Student: Which surface does this nanobody cover on its target, the plasmid stabilization protein ParE from Pseudomonadaceae?

Target: MLTIALTDKAQSDLEGIHEYYATICGSVVANRIVIDVLGELESLRTFSGLGRRSEFPGVRELVLGRYPYAAPYRVKGDQVQVLRVLHHSMDR

Starting nanobody: QVQLVESGGSLVQPGGSLRLSCAASGRFSLIRVSGWFRQAPGKEREFVAAIKLADDSTNYADSAKGRFTLSRDNTKNTVYLQMNSLKPDDTAVYYCAALVFSTGVRDPDRYHYWGQGTQVTVSS

The two are predicted to dock like this:
């Protein structure tokens, strides 16, 4: 089982997701979404090949099933590095 | 998943000391902040103290400054709250909590994971 880490940019993306939902739906909903997103990302520790190949060498992309986000990631050594958490409507 | 388990709550006399523990398991590497909150009967949950896991920097509520000290043991994924000079006003259920962000550490509504709580009672 690999370790998992978020880059500073992925962390900032997740904070932005939190702030968006906290504004429109309140903090309870925002916290649940963050927890759910982190839970889907956690699956990459066991199944690091789940994501599809991206146009960038060495980078895969996990399309989240419950929310309209995708997470480009790479495996470096024994660590999964989540690079971003981007809304589907954003250019990758 | 992150699971948090508090321990160490007890009945103590005024002026006494107590050490609370918060053991974490699961996806600990995604957590940025470990915090302690407390709730007395009929009151809202209030901030006590927080430690940022990257650099061990601490933040204390005014009611805790000079009396309470956070520390941690990385080998056990455990955070400790040392409480000295306890007063009856410190009587509450104490909760440990985990935050995946590094800001907003005093706001209980920002915390993502919570323990079950441990009762601290300060009375003669």
């Amino acid at each position: 089982m690999l370790t998992i880490a978020l880059t500073d940019k992925a962390q900032s993306d997740l904070e932005g997701i939190h702030e968006y939902y906290a504004t429109i739906c309140g903090s309870v909903v925002a916290n649940r979404i963050v927890i759910d997103v982190l839970g889907e990302l956690e699956s990459l520790r066991t199944f690091s090949g789940l994501g599809r190949r991206s146009e960038f060498p060495g980078v895969r992309e996990l399309v989240l099933g419950r929310y309209p986000y995708a997470a480009p990631y790479r495996v470096k050594g024994d660590q999964v590095q989540v690079l971003r958490v981007l809304h589907h409507s954003m250019d990758r | 998943q992150v699971q948090l388990v508090e321990s160490g709550g007890s009945l103590v006399q005024p002026g006494g000391s107590l050490r609370l523990s918060c053991a974490a398991s699961g996806r600990f590497s995604l957590i940025r902040v470990s915090g302690w909150f407390r709730q007395a009967p009929g009151k809202e949950r209030e901030f006590v103290a927080a430690i940022k896991l990257a650099d061990d920097s601490t933040n204390y509520a005014d009611s805790a400054k000079g009396r309470f000290t956070l520390s941690r043991d990385n080998t056990k994924n455990t955070v400790y709250l040392q409480m000295n000079s306890l007063k009856p006003d410190d009587t509450a259920v104490y909760y440990c909590a985990a935050l995946v962000f590094s800001t907003g550490v005093r706001d209980p509504d920002r915390y993502h994971y919570w323990g079950q709580g441990t009762q601290v009672t300060v009375s003669s």

Tutor: Mostly a helical face, plus a strand. Numbering each chain sequentially, the binder's CDR1 meets target Ile4 and Leu6 on the strand and the helical Gln11, Leu38 and Glu42. CDR3 covers helical positions from Gln11 to Glu19 and Asn31 to Leu38. All structures and binding effects here are computed, not measured. Each mutant is compared with the template, the best design so far.

Student: Is the interaction likely to be reinforced by D109S/R110E?

Tutor: No, it is likely to be badly undermined. In CDR3, Asp109's backbone hydrogen-bonds to target Asn31, and Arg110 forms a salt bridge with target Glu19. The mutant cannot be placed reliably. Glutamate might repel Glu19, but neither substitution is isolated.

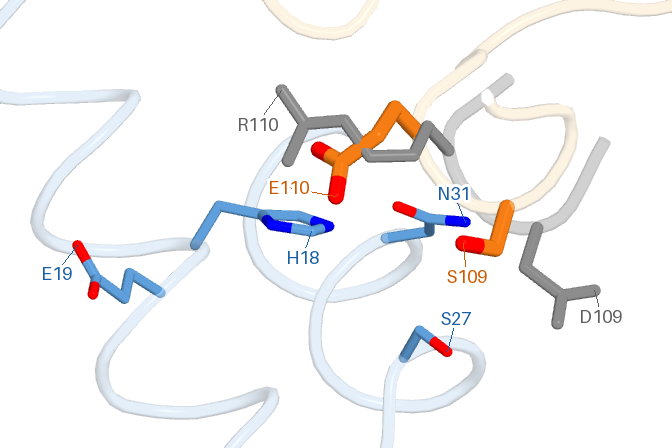
D109S/R110E near target His18, Glu19 and Asn31, with old side chains gray, new ones orange and target residues blue. Dashes in these pictures mark polar contacts in a single prediction; the discussion ignores those that don't recur across predictions.

Student: Would D109Y/Y111K strengthen the grip?

Tutor: No, the predicted grip is far weaker, with no dependable binding position. The template's Asp109 bonds through its backbone and Tyr111 only grazes target Asn31, so these CDR3 contacts explain little.

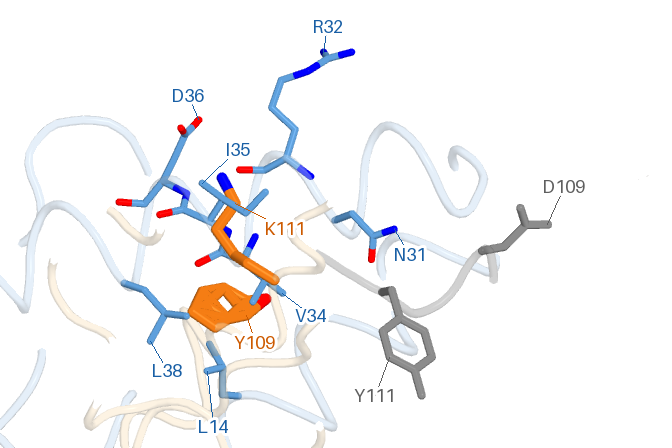
D109Y/Y111K overlaid on the template's pose, near target Asn31 and Ile35.

Student: If we make R27P/S29R, do we lose affinity?

Tutor: No, predicted affinity is roughly kept. In CDR1, proline touches target Glu42 as arginine did. Position 29 trades a hydrogen bond to target Ile4's backbone for contact with Thr3. Both positions seem tolerant, and the template stays.

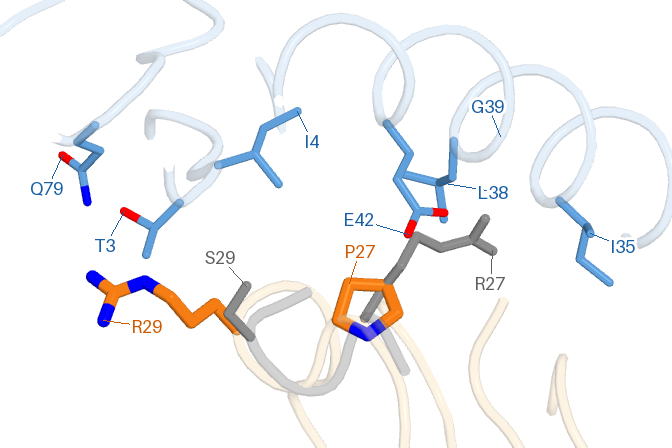
R27P/S29R near target Thr3, Ile4 and Glu42.

Student: Say what S29L/L30F does to the interaction.

Tutor: It tightens the modelled interaction and becomes the template. Leu29 gives up serine's hydrogen bond but rests against target Ile4, Glu42 and Arg45. Phe30 keeps leucine's partners, target Ile4, Leu6 and Leu38. Together they probably cover this greasy patch more fully.

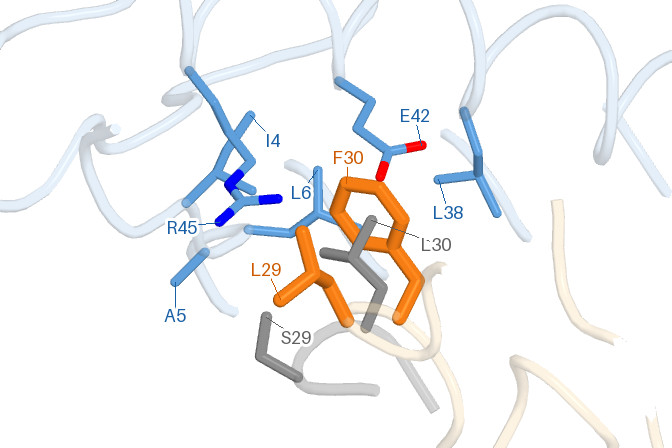
S29L/L30F near target Ile4, Leu6, Leu38, Glu42 and Arg45.

Student: Consider F101N. Does it raise, lower, or preserve binding?

Tutor: It lowers predicted binding sharply. CDR3's Phe101 lies against target Leu14, Glu15, His18 and Val34, whereas the mutant finds no credible placement. Small, polar asparagine probably cannot replace that hydrophobic cover.

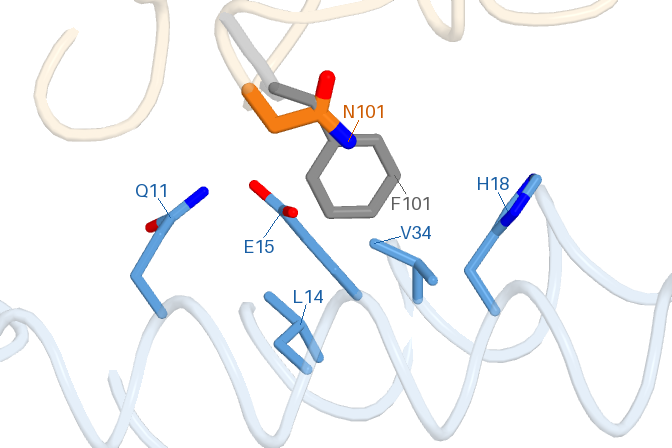
F101N overlaid on the template's pose, near target Leu14, Glu15, His18 and Val34.

Student: Is S34I/V100H likely to reinforce the interaction?

Tutor: No, it is likely left as is, so the template stands. CDR1 position 34 makes no consistent contact either way. In CDR3, His100 retains valine's contact with target Leu38 and its backbone hydrogen bond to Gln11, which needs no particular side chain.

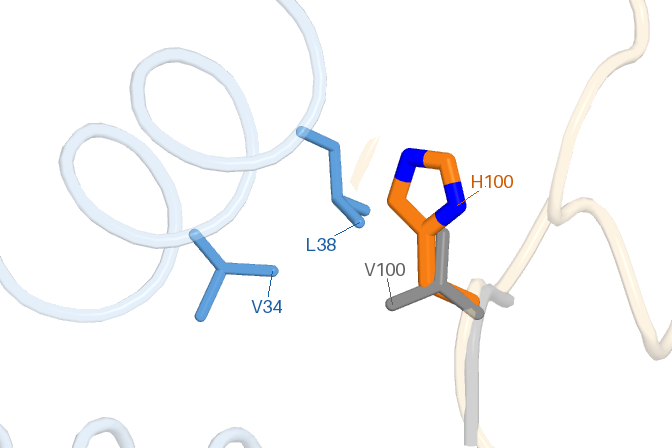
V100H near target Val34 and Leu38.

Student: Would F101L/S102R strengthen the binder's hold?

Tutor: Yes, it is predicted to, and both substitutions are carried forward. Leu101 keeps target Leu14, Glu15 and His18 but loses Val34. Where Ser102 merely brushed target Glu15, arginine forms salt bridges with Asp8 and Glu15, hydrogen-bonds to Ser12 and lies along Gln11. Its long, positive side chain suits this acidic patch, though the gain belongs to the pair.

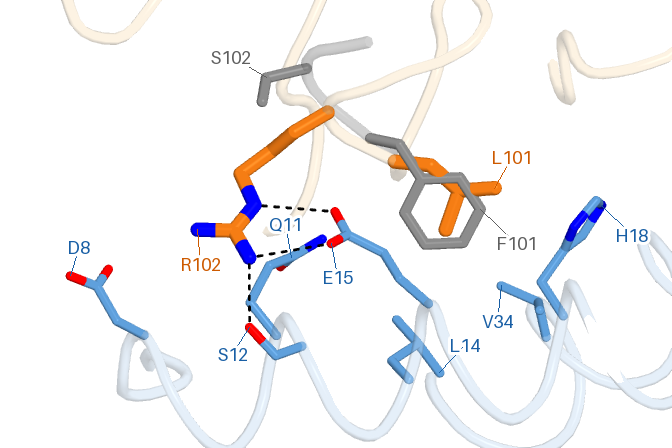
F101L/S102R near target Asp8, Ser12, Glu15 and His18.

Student: Does R110P cost affinity?

Tutor: Yes, predicted affinity falls steeply, and the docking becomes uncertain. Binder Arg110 leans on target His18 and pairs with Glu19. Proline offers neither the reach nor the charge, and may distort CDR3.

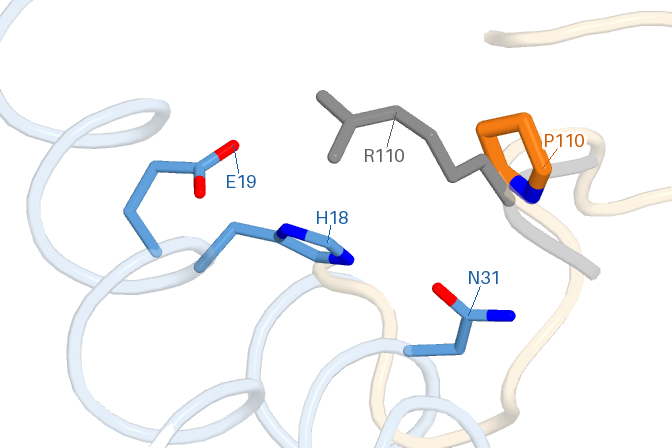
R110P overlaid on the template's pose, near target His18 and Glu19.

Student: What does F30I do to the interaction?

Tutor: It loosens the modelled interaction. Isoleucine keeps target Leu38 but loses Ile4 and Leu6, and binder Leu29 slips off target Arg45. The shorter, branched side chain apparently cannot span the patch.

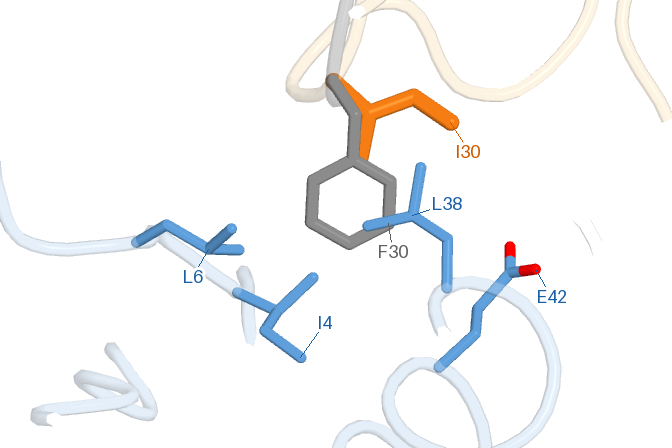
F30I near target Ile4, Leu6 and Leu38.

Student: Consider R32G/H112E. Is binding raised, lowered, or preserved?

Tutor: Greatly lowered in the prediction, with no trustworthy arrangement. The binder's Arg32, in CDR1, hydrogen-bonds to target Gln11, while His112, in CDR3, rests on target Asn31 and Ile35. Losing that bond or putting charge beside Ile35 could each be responsible.

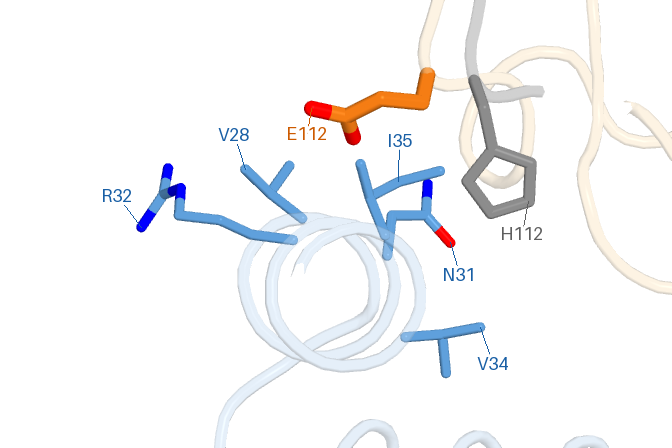
H112E near target Asn31, Val34 and Ile35.

Student: Is the interaction likely to be reinforced by L101H/Y111Q?

Tutor: No, it is likely much weakened, and the placement is unreliable. Histidine is more polar than Leu101, which covers target Leu14, Glu15 and His18. Binder Tyr111, which skims target Asn31, changes too, so the cause is unresolved.

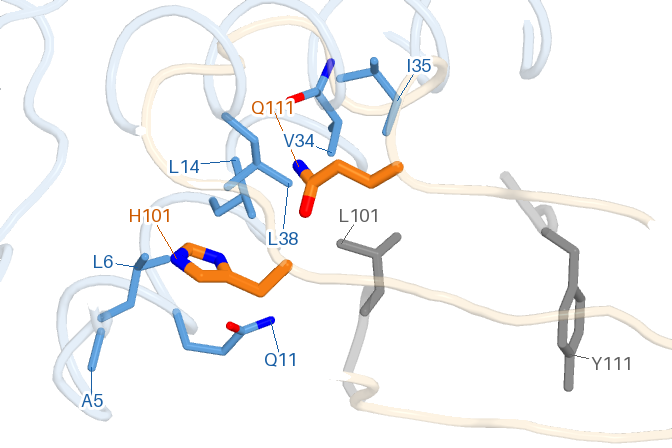
L101H/Y111Q overlaid on the template's pose, near target Leu14, Val34 and Ile35.

Student: Would H112Y strengthen the grip?

Tutor: Yes, it strengthens predicted binding and joins the template. Tyrosine keeps histidine's contacts with target Asn31 and Ile35, and also touches and hydrogen-bonds to the target's Arg32. A longer ring with a polar tip seems to suit this mixed surface. Binder Arg110 loses its salt bridge to target Glu19, so that bridge appears dispensable.

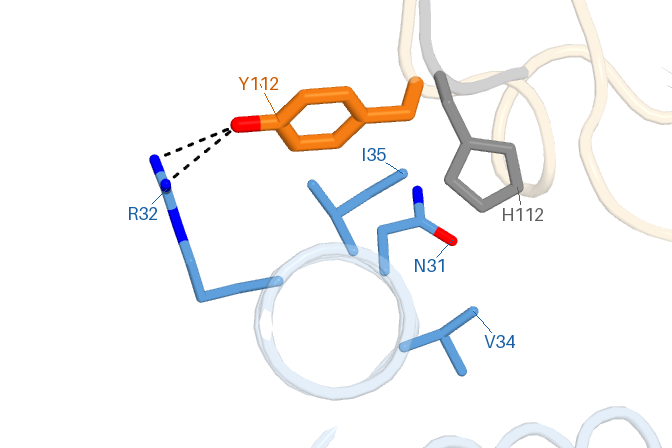
H112Y near target Asn31, Arg32 and Ile35.

Student: If we make F30I/D109I, do we lose affinity?

Tutor: Yes, predicted affinity drops heavily. Ile30 again holds only target Leu38, and binder Leu29 leaves target Ile4. Ile109 keeps the backbone bond to target Asn31 and adds contact with Ser27, evidently without compensating.

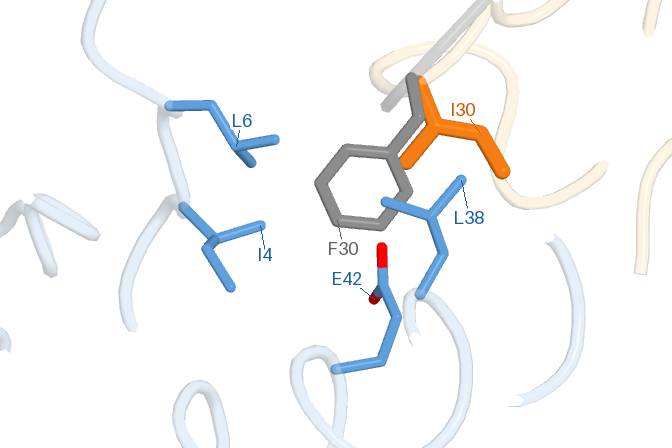
F30I near target Ile4, Leu6, Leu38 and Glu42.

Student: Say what Y111E does to the interaction.

Tutor: It loosens the modelled interaction drastically, leaving no convincing complex. Binder Tyr111 hardly reaches target Asn31, so contacts do not explain this. Its ring may support CDR3's shape, which would also fit the lysine and glutamine mutants.

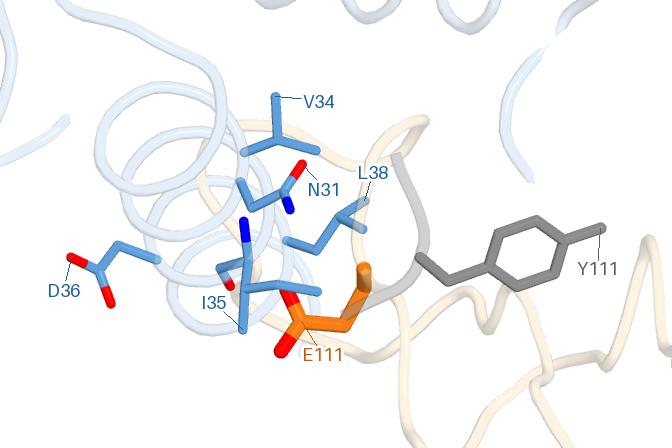
Y111E overlaid on the template's pose, near target Asn31, Ile35 and Asp36.

Student: Does L101Y/Y112F raise, lower, or preserve binding?

Tutor: It lowers predicted binding greatly. Tyr101 keeps target Glu15 and His18, adding Val34 and a hydrogen bond to His18. However, Phe112 loses the target's Arg32, and binder Arg32, Val100 and Arg102 each shed some contact. New contacts at one position need not improve the whole.

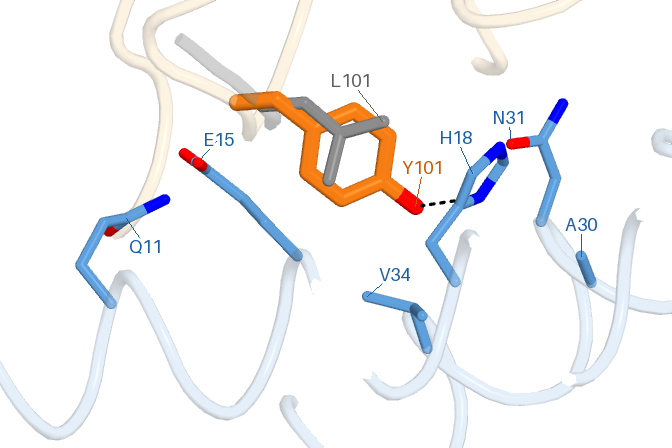
L101Y near target Glu15, His18 and Val34.

Student: Is F30I/Y112Q likely to reinforce the interaction?

Tutor: No, it likely undermines it. Ile30 loses target Ile4. Gln112 hydrogen-bonds to target Asn31 and touches Val34 and Ile35, but leaves the target's Arg32. F30I was already unfavorable alone, so glutamine's share is unclear.

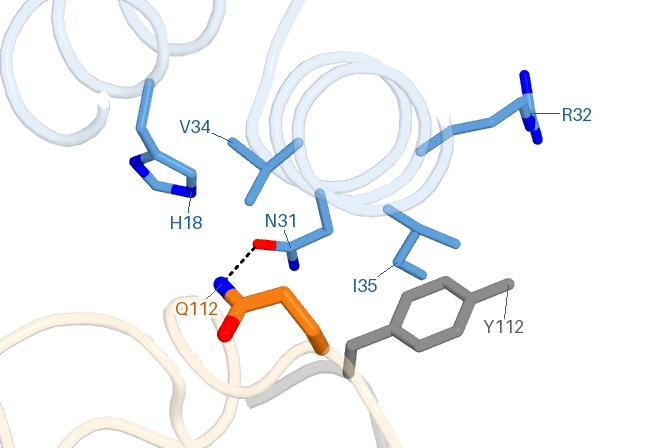
Y112Q near target Asn31, Arg32, Val34 and Ile35.

Student: Would F30M strengthen the grip?

Tutor: No, the predicted grip weakens. Methionine reaches target Ile4 and Leu6 but misses Leu38, roughly the reverse of isoleucine. Phenylalanine's broad ring seems better at bridging strand and helix.

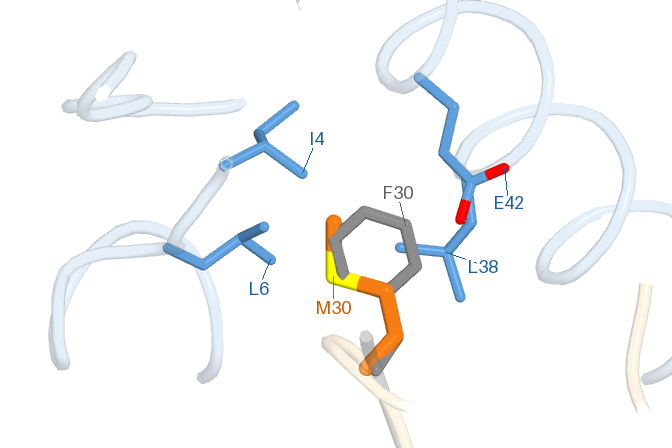
F30M near target Ile4, Leu6 and Leu38.

Student: If we make R102N/Y112F, do we lose affinity?

Tutor: Yes, the predicted loss is large. Asn102 keeps only the backbone bond to target Glu15, giving up arginine's salt bridges. Phe112 keeps its neighbors but cannot hydrogen-bond to the target's Arg32. Either loss could matter, and new bonds from binder Thr103 and Arg110 to target Glu15 do not make up for them.

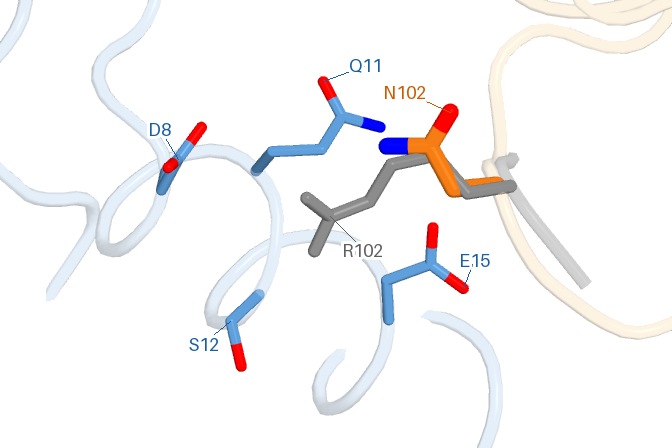
R102N near target Asp8, Gln11, Ser12 and Glu15.

Student: Which design is best overall?

Tutor: The one carrying S29L/L30F/F101L/S102R/H112Y, predicted to bind far better than the start, with a confidently modelled interface.

Final nanobody: QVQLVESGGSLVQPGGSLRLSCAASGRFLFIRVSGWFRQAPGKEREFVAAIKLADDSTNYADSAKGRFTLSRDNTKNTVYLQMNSLKPDDTAVYYCAALVLRTGVRDPDRYYYWGQGTQVTVSS

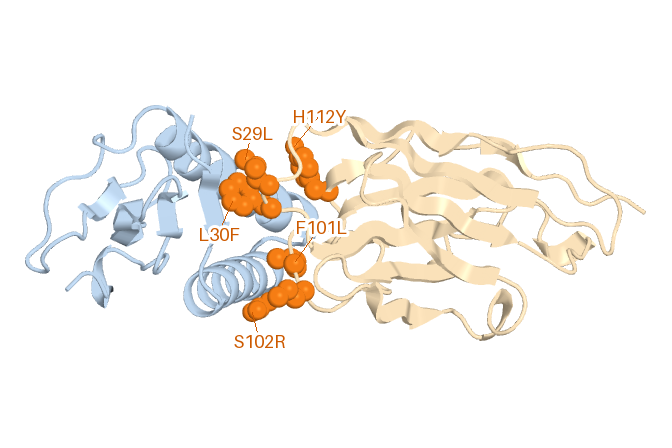
The final complex, with the target pale blue, the binder pale orange and side chains that differ from the start as orange spheres.

Student: What does this target want from a binder?

Tutor: The predictions favor phenylalanine at binder position 30, spanning target Ile4, Leu6 and Leu38, with leucine beside it at 29. In CDR3 they favor a hydrophobic residue at 101 against target Glu15 and His18, arginine at 102 reaching target Asp8 and Glu15, and tyrosine at 112 bonding to the target's Arg32.

They also favor keeping binder Arg110 and Tyr111 and, on evidence from paired substitutions only, binder Arg32 and Asp109. Positions 27, 34 and 100 look more forgiving. They disfavor isoleucine or methionine at 30, asparagine at 101, proline at 110 and glutamate at 111.